# Nanobody mutations against a pyruvyl transferase family protein

The target is a polysaccharide pyruvyl transferase family protein from *Roseibacterium persicicum*, possibly a single domain of it. The site lies mostly in loops, which include Lys52, Ser55, Pro78, Glu101, Pro120, Leu161, Thr162, Ile164, Ser165 and Ile169. Strands contribute Val56 and Met102, and a helix Pro166 and Glu167.

Target sequence: MTPQVRRFGPEVRFSAVRGPLTRGMVEGMPALPMGDPGILVSEIWPAASAEKAYSVGLVPHQSQVGDPLWKALNEATPASILIDLTNPDINRTFDLFSKCEMIVSTSLHGLIFADAYGIPNVWAAYRDIHPAEAFKFYDYFSSIRRRQFRRLEILHCNRNLTAISPELIDTSHFARVGEYKNRIAAAFPSHLKA

Starting nanobody: QVQLVESGGGLVQAGDSLTLSCAASGRTSSIYSLGWFRQHPGKEREFVASIKVIGGYTYYADSVKGRFTISRDDVKNMVYLQMNSLKPEDTAVYYCAASTTIFQRRMTGDYDYWGQGTQVTVSS

Modelled complex:
Amino acid sequence: MTPQVRRFGPEVRFSAVRGPLTRGMVEGMPALPMGDPGILVSEIWPAASAEKAYSVGLVPHQSQVGDPLWKALNEATPASILIDLTNPDINRTFDLFSKCEMIVSTSLHGLIFADAYGIPNVWAAYRDIHPAEAFKFYDYFSSIRRRQFRRLEILHCNRNLTAISPELIDTSHFARVGEYKNRIAAAFPSHLKA
Amino acid sequence: QVQLVESGGGLVQAGDSLTLSCAASGRTSSIYSLGWFRQHPGKEREFVASIKVIGGYTYYADSVKGRFTISRDDVKNMVYLQMNSLKPEDTAVYYCAASTTIFQRRMTGDYDYWGQGTQVTVSS
Repeated sequence: MTPQVRRFGPEVRFSAVRGPLTRGMVEGMPALPMGDPGILVSEIWPAASAEKAYSVGLVPHQSQVGDPLWKALNEATPASILIDLTNPDINRTFDLFSKCEMIVSTSLHGLIFADAYGIPNVWAAYRDIHPAEAFKFYDYFSSIRRRQFRRLEILHCNRNLTAISPELIDTSHFARVGEYKNRIAAAFPSHLKA
Repeated sequence: QVQLVESGGGLVQAGDSLTLSCAASGRTSSIYSLGWFRQHPGKEREFVASIKVIGGYTYYADSVKGRFTISRDDVKNMVYLQMNSLKPEDTAVYYCAASTTIFQRRMTGDYDYWGQGTQVTVSS
């Protein structure tokens, strides 16, 4: 029998604080581990396929899913797939991630899920990002010590993604992902007692 | 603005091993894929292997899977093709190629820069 994998249902609420900035703003929270519990998706839904089928997965923020710009970007970018994180079929969603060589995401969870599967990824902006939304990204980046904070400005990409500057892609934090997964996993039993 | 120079070709016997090298120079920061193609006499160039700069993913033609290994040295801007268990049908001119786009890595049209080629001949 294989070891039992801890399962997170589609509506599981994560108790760990996202990063040091968020932790500082949530007064009274005891020594909860820094990091986003979404990093654990690879433990719940291990990668289903070793073969890459897409050069880039396009992951819009949930507020942008209906915007026709994304369909146009997908159609204009060869070997791309549009991944909708609001799709309730979670197994299909993470299978699509594992089939991508790279993720370009305006969604924070798009970046977190890519990190969980060890997939190179790019933080993208669709329009000017509200400062409160940008704070969540910086908070996560701090928690996993991601060094590159520059964004790909999608509206400046000639409506397709045939080339992405390598400076926008940072995988140096991948060596630390296993440590973060373990730290976050250890925190779940504490919160489940509540 | 990318130059590719192959080396390491030659004459070997069936069952032998050979390593091809490709040195990339110029605007190498724009390269997303490096690959090897080969051309048999009288035939079109065919895909052999490729490696993605980002992610390090490798891809192989079915005819070479398990015998050939592509690898890359990021510091030296080198790509290598280790060819083991060579067969007479591996006889061809081998070309190093580079792509500046993030998509498709198996078709000759996916590659923007090409080396001059190096001959590999596998006898008996």

None of these binders has been made or assayed, and all structures and binding effects are computed. Nanobody residues are numbered sequentially. Each design is compared with the parent, the best design so far, and its mutations are carried forward only if it improves on that parent.

## I102L/F103T

In CDR3, Ile102 lies against the target's Val56, Leu161, Thr162 and Ile164, with backbone hydrogen bonds to Ser55 and Thr162. Phe103 rests on the target's Pro78 and Thr162. The model suggests that I102L/F103T raises affinity, and this design becomes the parent. Leu102 keeps the Thr162 bond and touches the target's Met102 and Ile164, while Thr103 sits against Ser55 and Pro78. The pair may fit better, though their contributions are not separated here.

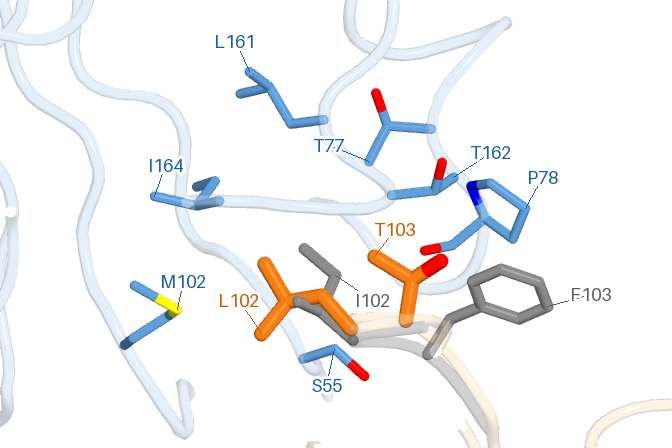
I102L/F103T near the target's Ser55, Pro78, Met102 and Thr162, with old side chains gray, new ones orange and target residues blue. Here and below, any dashes link polar atoms that lie close in one sampled model; the discussion ignores those that don't recur across predictions.

## K52Y/R105M

The binder's Lys52, in CDR2, forms a salt bridge with the target's Glu101, while Arg105 in CDR3 only grazes the target's Ala53 and Tyr54. With K52Y/R105M, predicted binding gets much worse. No reliable pose emerges, so contacts cannot explain the result, but removing two positive charges, one paired with Glu101, is a plausible cause.

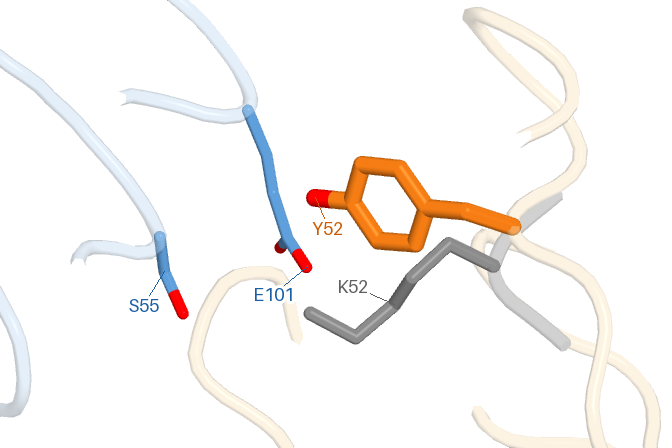
K52Y beside the target's Ser55 and Glu101.

## Y32W

Tyr32 in CDR1 contacts the target's Ala163 and Ile164 and hydrogen-bonds to the Ile164 backbone. If the binder acquires Y32W, the complex is expected to be more stable, and the mutation joins the parent. Trp32 retains the hydrogen bond and spreads over the target's Met102, Ile164, Ser165 and Pro166, while the binder's Ser29 reaches Glu167. The larger indole probably covers more nonpolar surface while still supplying a donor.

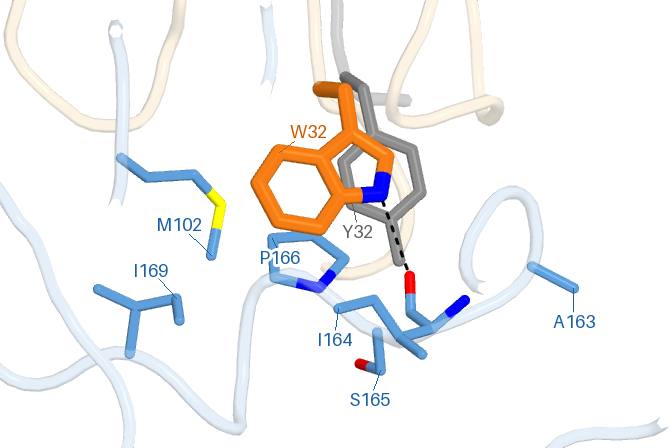
Y32W among the target's Met102, Ile164, Ser165 and Pro166.

## K52L/Y57K/T101N

The binder's Lys52 pairs with Glu101, and its Thr101 touches Thr162. Tyr57 in CDR2 lies against the target's Lys52 and Glu101, hydrogen-bonding to the latter's backbone. The model puts the affinity of K52L/Y57K/T101N far below the parent's. Leu52 cannot form the salt bridge, Lys57 touches only the target's Lys52, and Asn101 scarcely reaches Thr162. Losing a charge pair while bringing like charges together is probably costly.

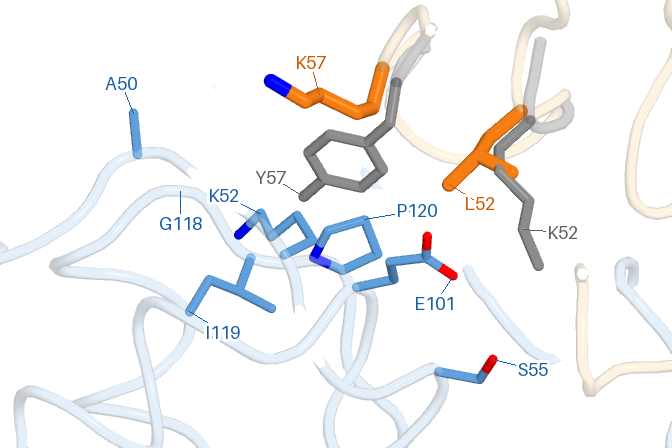
Y57K and K52L near the target's Lys52 and Glu101.

## T103F

The binder's Thr103 sits against the target's Ser55 and Pro78. When T103F restores the original residue, modelled binding gets worse. The ring reaches Thr77, Pro78 and Thr162, but the binder's Thr101 and Leu102 lose hold of Thr162, including the backbone hydrogen bond. A bulky residue here appears to displace its neighbours.

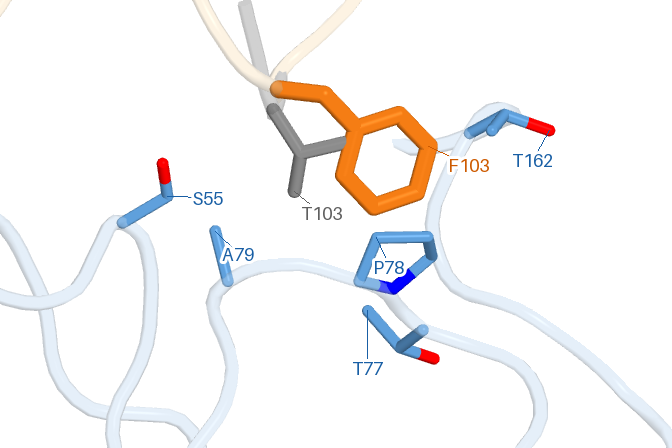
T103F near the target's Thr77, Pro78 and Thr162.

## I54L/Y57G

Ile54 in CDR2 nestles against the target's Pro120, Pro166 and Ile169, and Tyr57 covers the target's Lys52 and Glu101. With I54L/Y57G, the complex is predicted to be much less stable. Leu54 keeps the same partners, whereas Gly57 makes no lasting contact and the binder's Thr101 leaves Thr162. The missing ring is the likelier cause, although leucine is not tested alone.

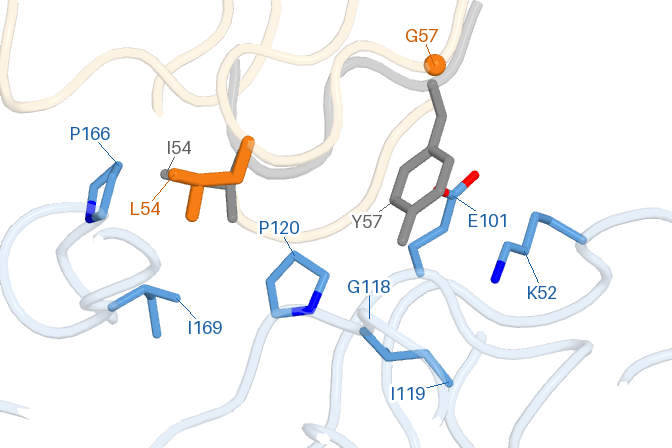
I54L/Y57G with the target's Lys52, Glu101, Pro120, Pro166 and Ile169.

## S30H/K52M/I54L

Ser30 in CDR1 brushes the target's Pro166, the binder's Lys52 pairs with Glu101, and Ile54 meets Pro120, Pro166 and Ile169. The model suggests that S30H/K52M/I54L leaves affinity far lower. His30 makes only glancing contacts, Leu54 keeps its partners, and Tyr57 loses its hydrogen bond. Met52 still touches Glu101 but is uncharged, which again points to the salt bridge without isolating it.

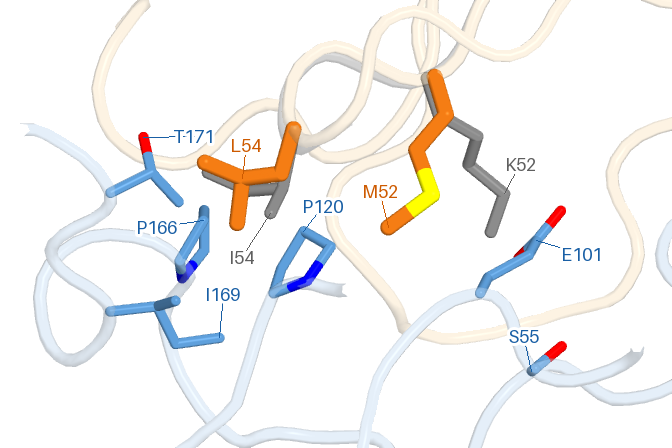
I54L and K52M near the target's Glu101, Pro120, Pro166 and Ile169.

## R106G/T108V

Neither Arg106 nor Thr108, both in CDR3, makes steady contact with the target. For R106G/T108V, predicted binding stays about where it was, and the parent stands. The replacements also stay clear of the target, which probably explains the tolerance.

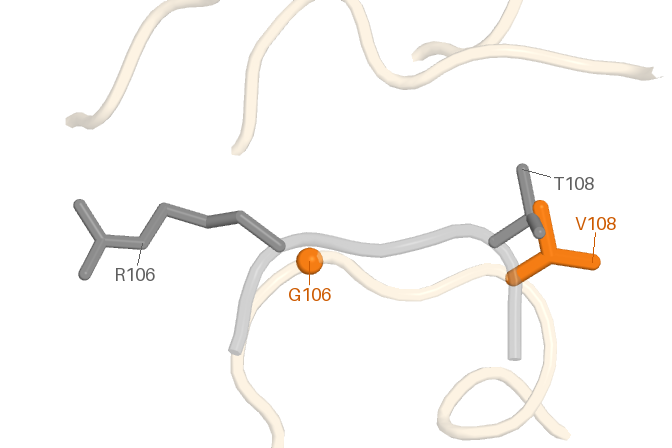
R106G/T108V, with no target residue close enough to draw.

## Y59H/T101D/L102V

Tyr59 in CDR2 touches the target's Lys52 and hydrogen-bonds to Glu101. The binder's Thr101 contacts Thr162, and Leu102 lies among the target's Val56, Met102, Leu161, Thr162 and Ile164. Should the binder acquire Y59H/T101D/L102V, the modelled complex becomes much less stable. Asp101 stays on Thr162, but His59 disengages, Tyr57 loses its hydrogen bond, and the shorter Val102 misses Leu161 and Ile164. Both polar and hydrophobic losses may contribute.

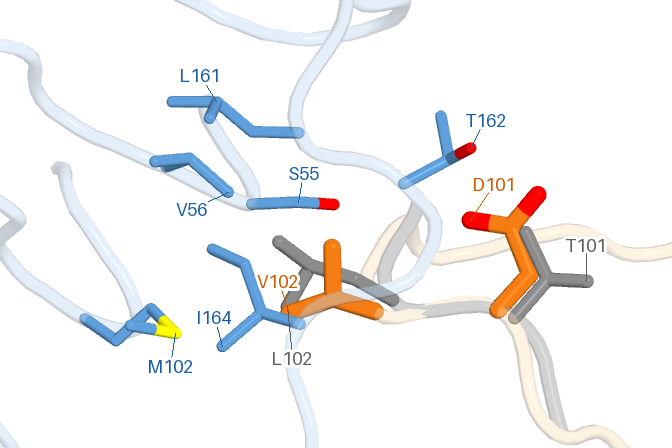
L102V and T101D near the target's Val56, Met102, Leu161, Thr162 and Ile164.

## W32L/Y57N/T100R

Trp32 covers the target's surface around Ile164, Tyr57 lies on the target's Lys52 and Glu101, and Thr100 in CDR3 skims Thr162. The model indicates that W32L/Y57N/T100R lowers affinity sharply. The pose is too uncertain to read contacts from, though removing aromatic rings from two separate patches could account for the drop.

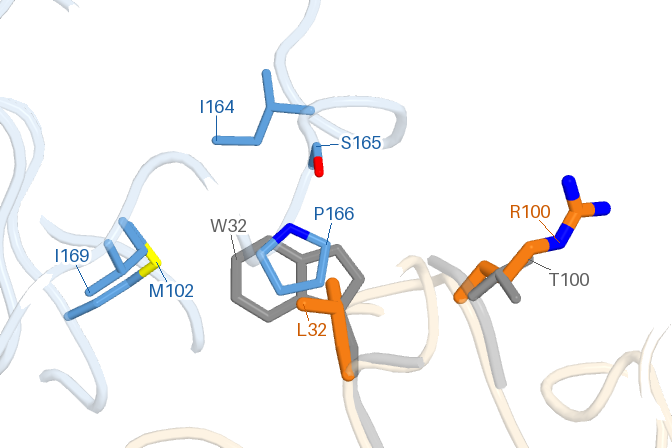
W32L and T100R, laid onto the parent's pose, near the target's Met102, Ile164 and Pro166.

## T108V

The binder's Thr108 has no persistent partner on the target. With T108V alone, computed binding is essentially unchanged, and the mutation is not kept. Valine is similar in size and likewise makes no steady contact.

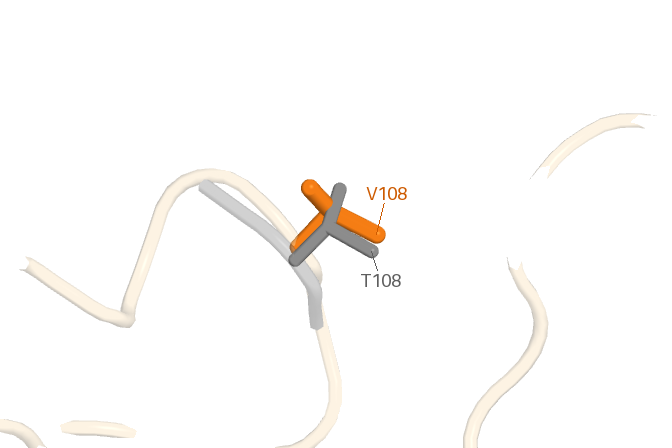
T108V, with no target residue near enough to show.

## T101S/Q104G/R106N

In CDR3, Thr101 rests on the target's Thr162, Gln104 grazes the target's Ser55, and Arg106 has no steady partner. Given T101S/Q104G/R106N, the complex is expected to be more stable, and this design becomes the parent. The new residues hardly touch the target. However, the binder's unchanged Arg105 now forms a salt bridge with Glu101 and a hydrogen bond to the backbone of the target's Lys52. The mutations may let the loop reposition this arginine, but none can be credited individually.

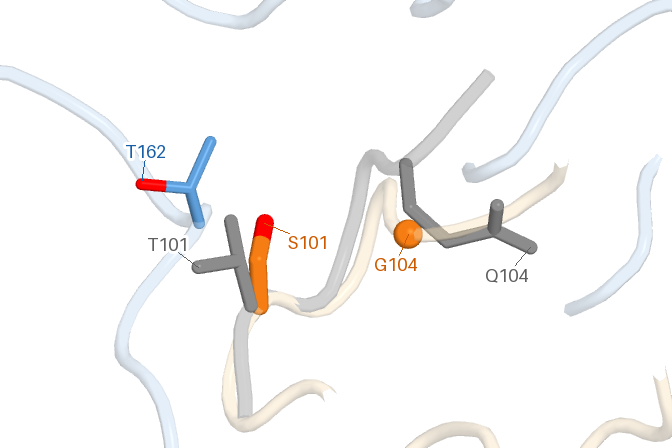
T101S and Q104G, shown with the target's Thr162.

## Y57H/R105K

The binder's Tyr57 and Arg105 both engage the target's Lys52 and Glu101. The model suggests that Y57H/R105K leaves affinity lower than before. His57 keeps only the Lys52 contact, and Lys105 finds no steady partner. Charge alone seems insufficient at position 105, where arginine offers more reach and more donors, although the histidine may share the blame.

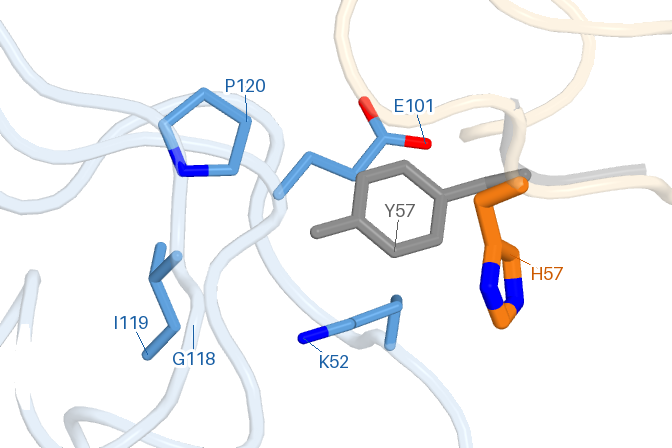
Y57H near the target's Lys52 and Glu101.

## Y59H

In the current parent, Tyr59 both leans on the target's Glu101 and hydrogen-bonds to it. With Y59H, predicted binding gets worse. His59 preserves the hydrogen bond but not the packing, and Tyr57 loses its bond to the Glu101 backbone. The smaller ring probably fills this space less well.

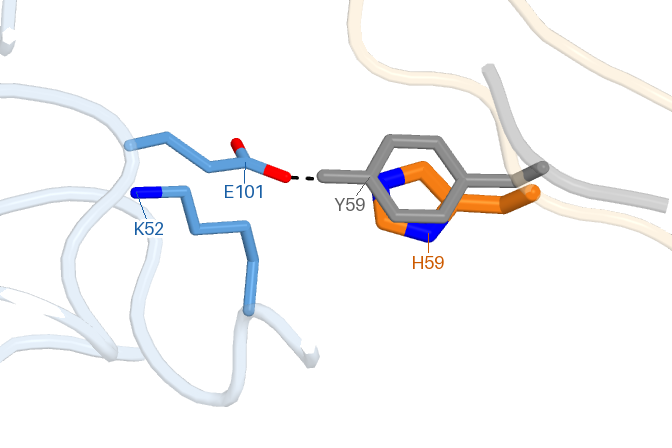
Y59H beside the target's Lys52 and Glu101.

## S30N/Y59F

The binder's Ser30 lightly touches Pro166, and Tyr59 bonds to the target's Glu101. If the binder takes on S30N/Y59F, the complex is predicted to be less stable. Asn30 gains a hydrogen bond to Ser165, but Phe59, lacking the hydroxyl, only skims Glu101. Taken with Y59H, this suggests that position 59 benefits from both tyrosine's size and its hydroxyl.

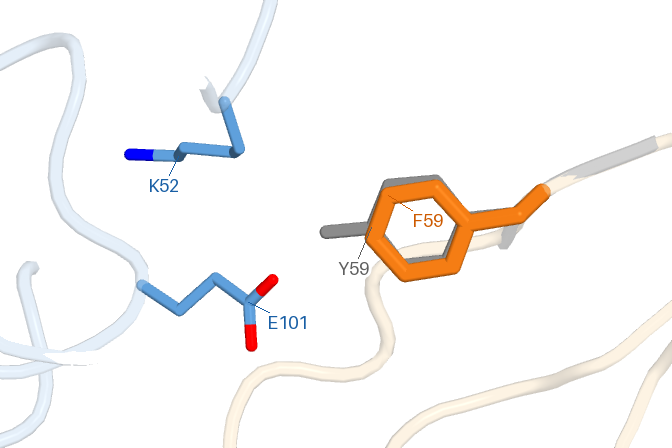
Y59F beside the target's Lys52 and Glu101.

## G55A

The binder's Gly55, in CDR2, makes marginal contact with the target's Pro120. The model leaves affinity with G55A about where it was, so the parent is retained. The added methyl rests on Pro120 while Tyr57 loses its hydrogen bond to the Glu101 backbone, and the two effects may cancel.

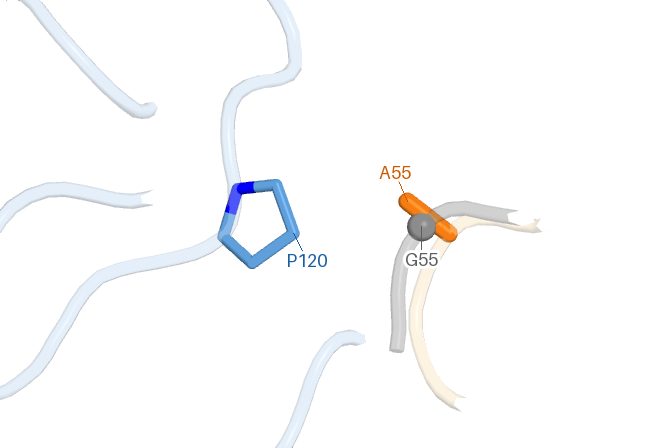
G55A beside the target's Pro120.

## What the target asks of a binder

The best design carries Y32W/T101S/I102L/F103T/Q104G/R106N. It is predicted to bind far better than the starting nanobody, with a confidently modelled interface.

Final sequence: QVQLVESGGGLVQAGDSLTLSCAASGRTSSIWSLGWFRQHPGKEREFVASIKVIGGYTYYADSVKGRFTISRDDVKNMVYLQMNSLKPEDTAVYYCAASTSLTGRNMTGDYDYWGQGTQVTVSS

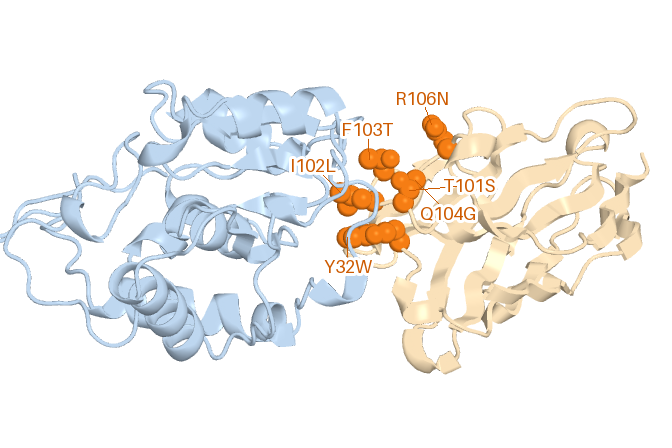
The final complex, with the target pale blue, the binder pale orange and side chains that differ from the start as orange spheres.

Around the target's Glu101 and Lys52, the predictions favor positive charge and hydrogen-bonding aromatic rings: lysine at binder position 52, arginine at 105, and tyrosines at 57 and 59. Every design replacing one of these fares worse, although only position 59 is tested alone.

On the more hydrophobic part of the site, they favor tryptophan at 32, covering the target's Met102 and Ile164 to Pro166, and leucine at 102, whose backbone bonds to Thr162. Isoleucine at 54 meets Pro120, Pro166 and Ile169, and threonine suits 103. Small residues at 101 and 104, with asparagine at 106, accompany the engagement of Arg105, while positions 55 and 108 tolerate the modest changes tried.

The predictions argue against removing positive charge near Glu101, shrinking the aromatic side chains at 32, 57 and 59, and placing a bulky ring at 103.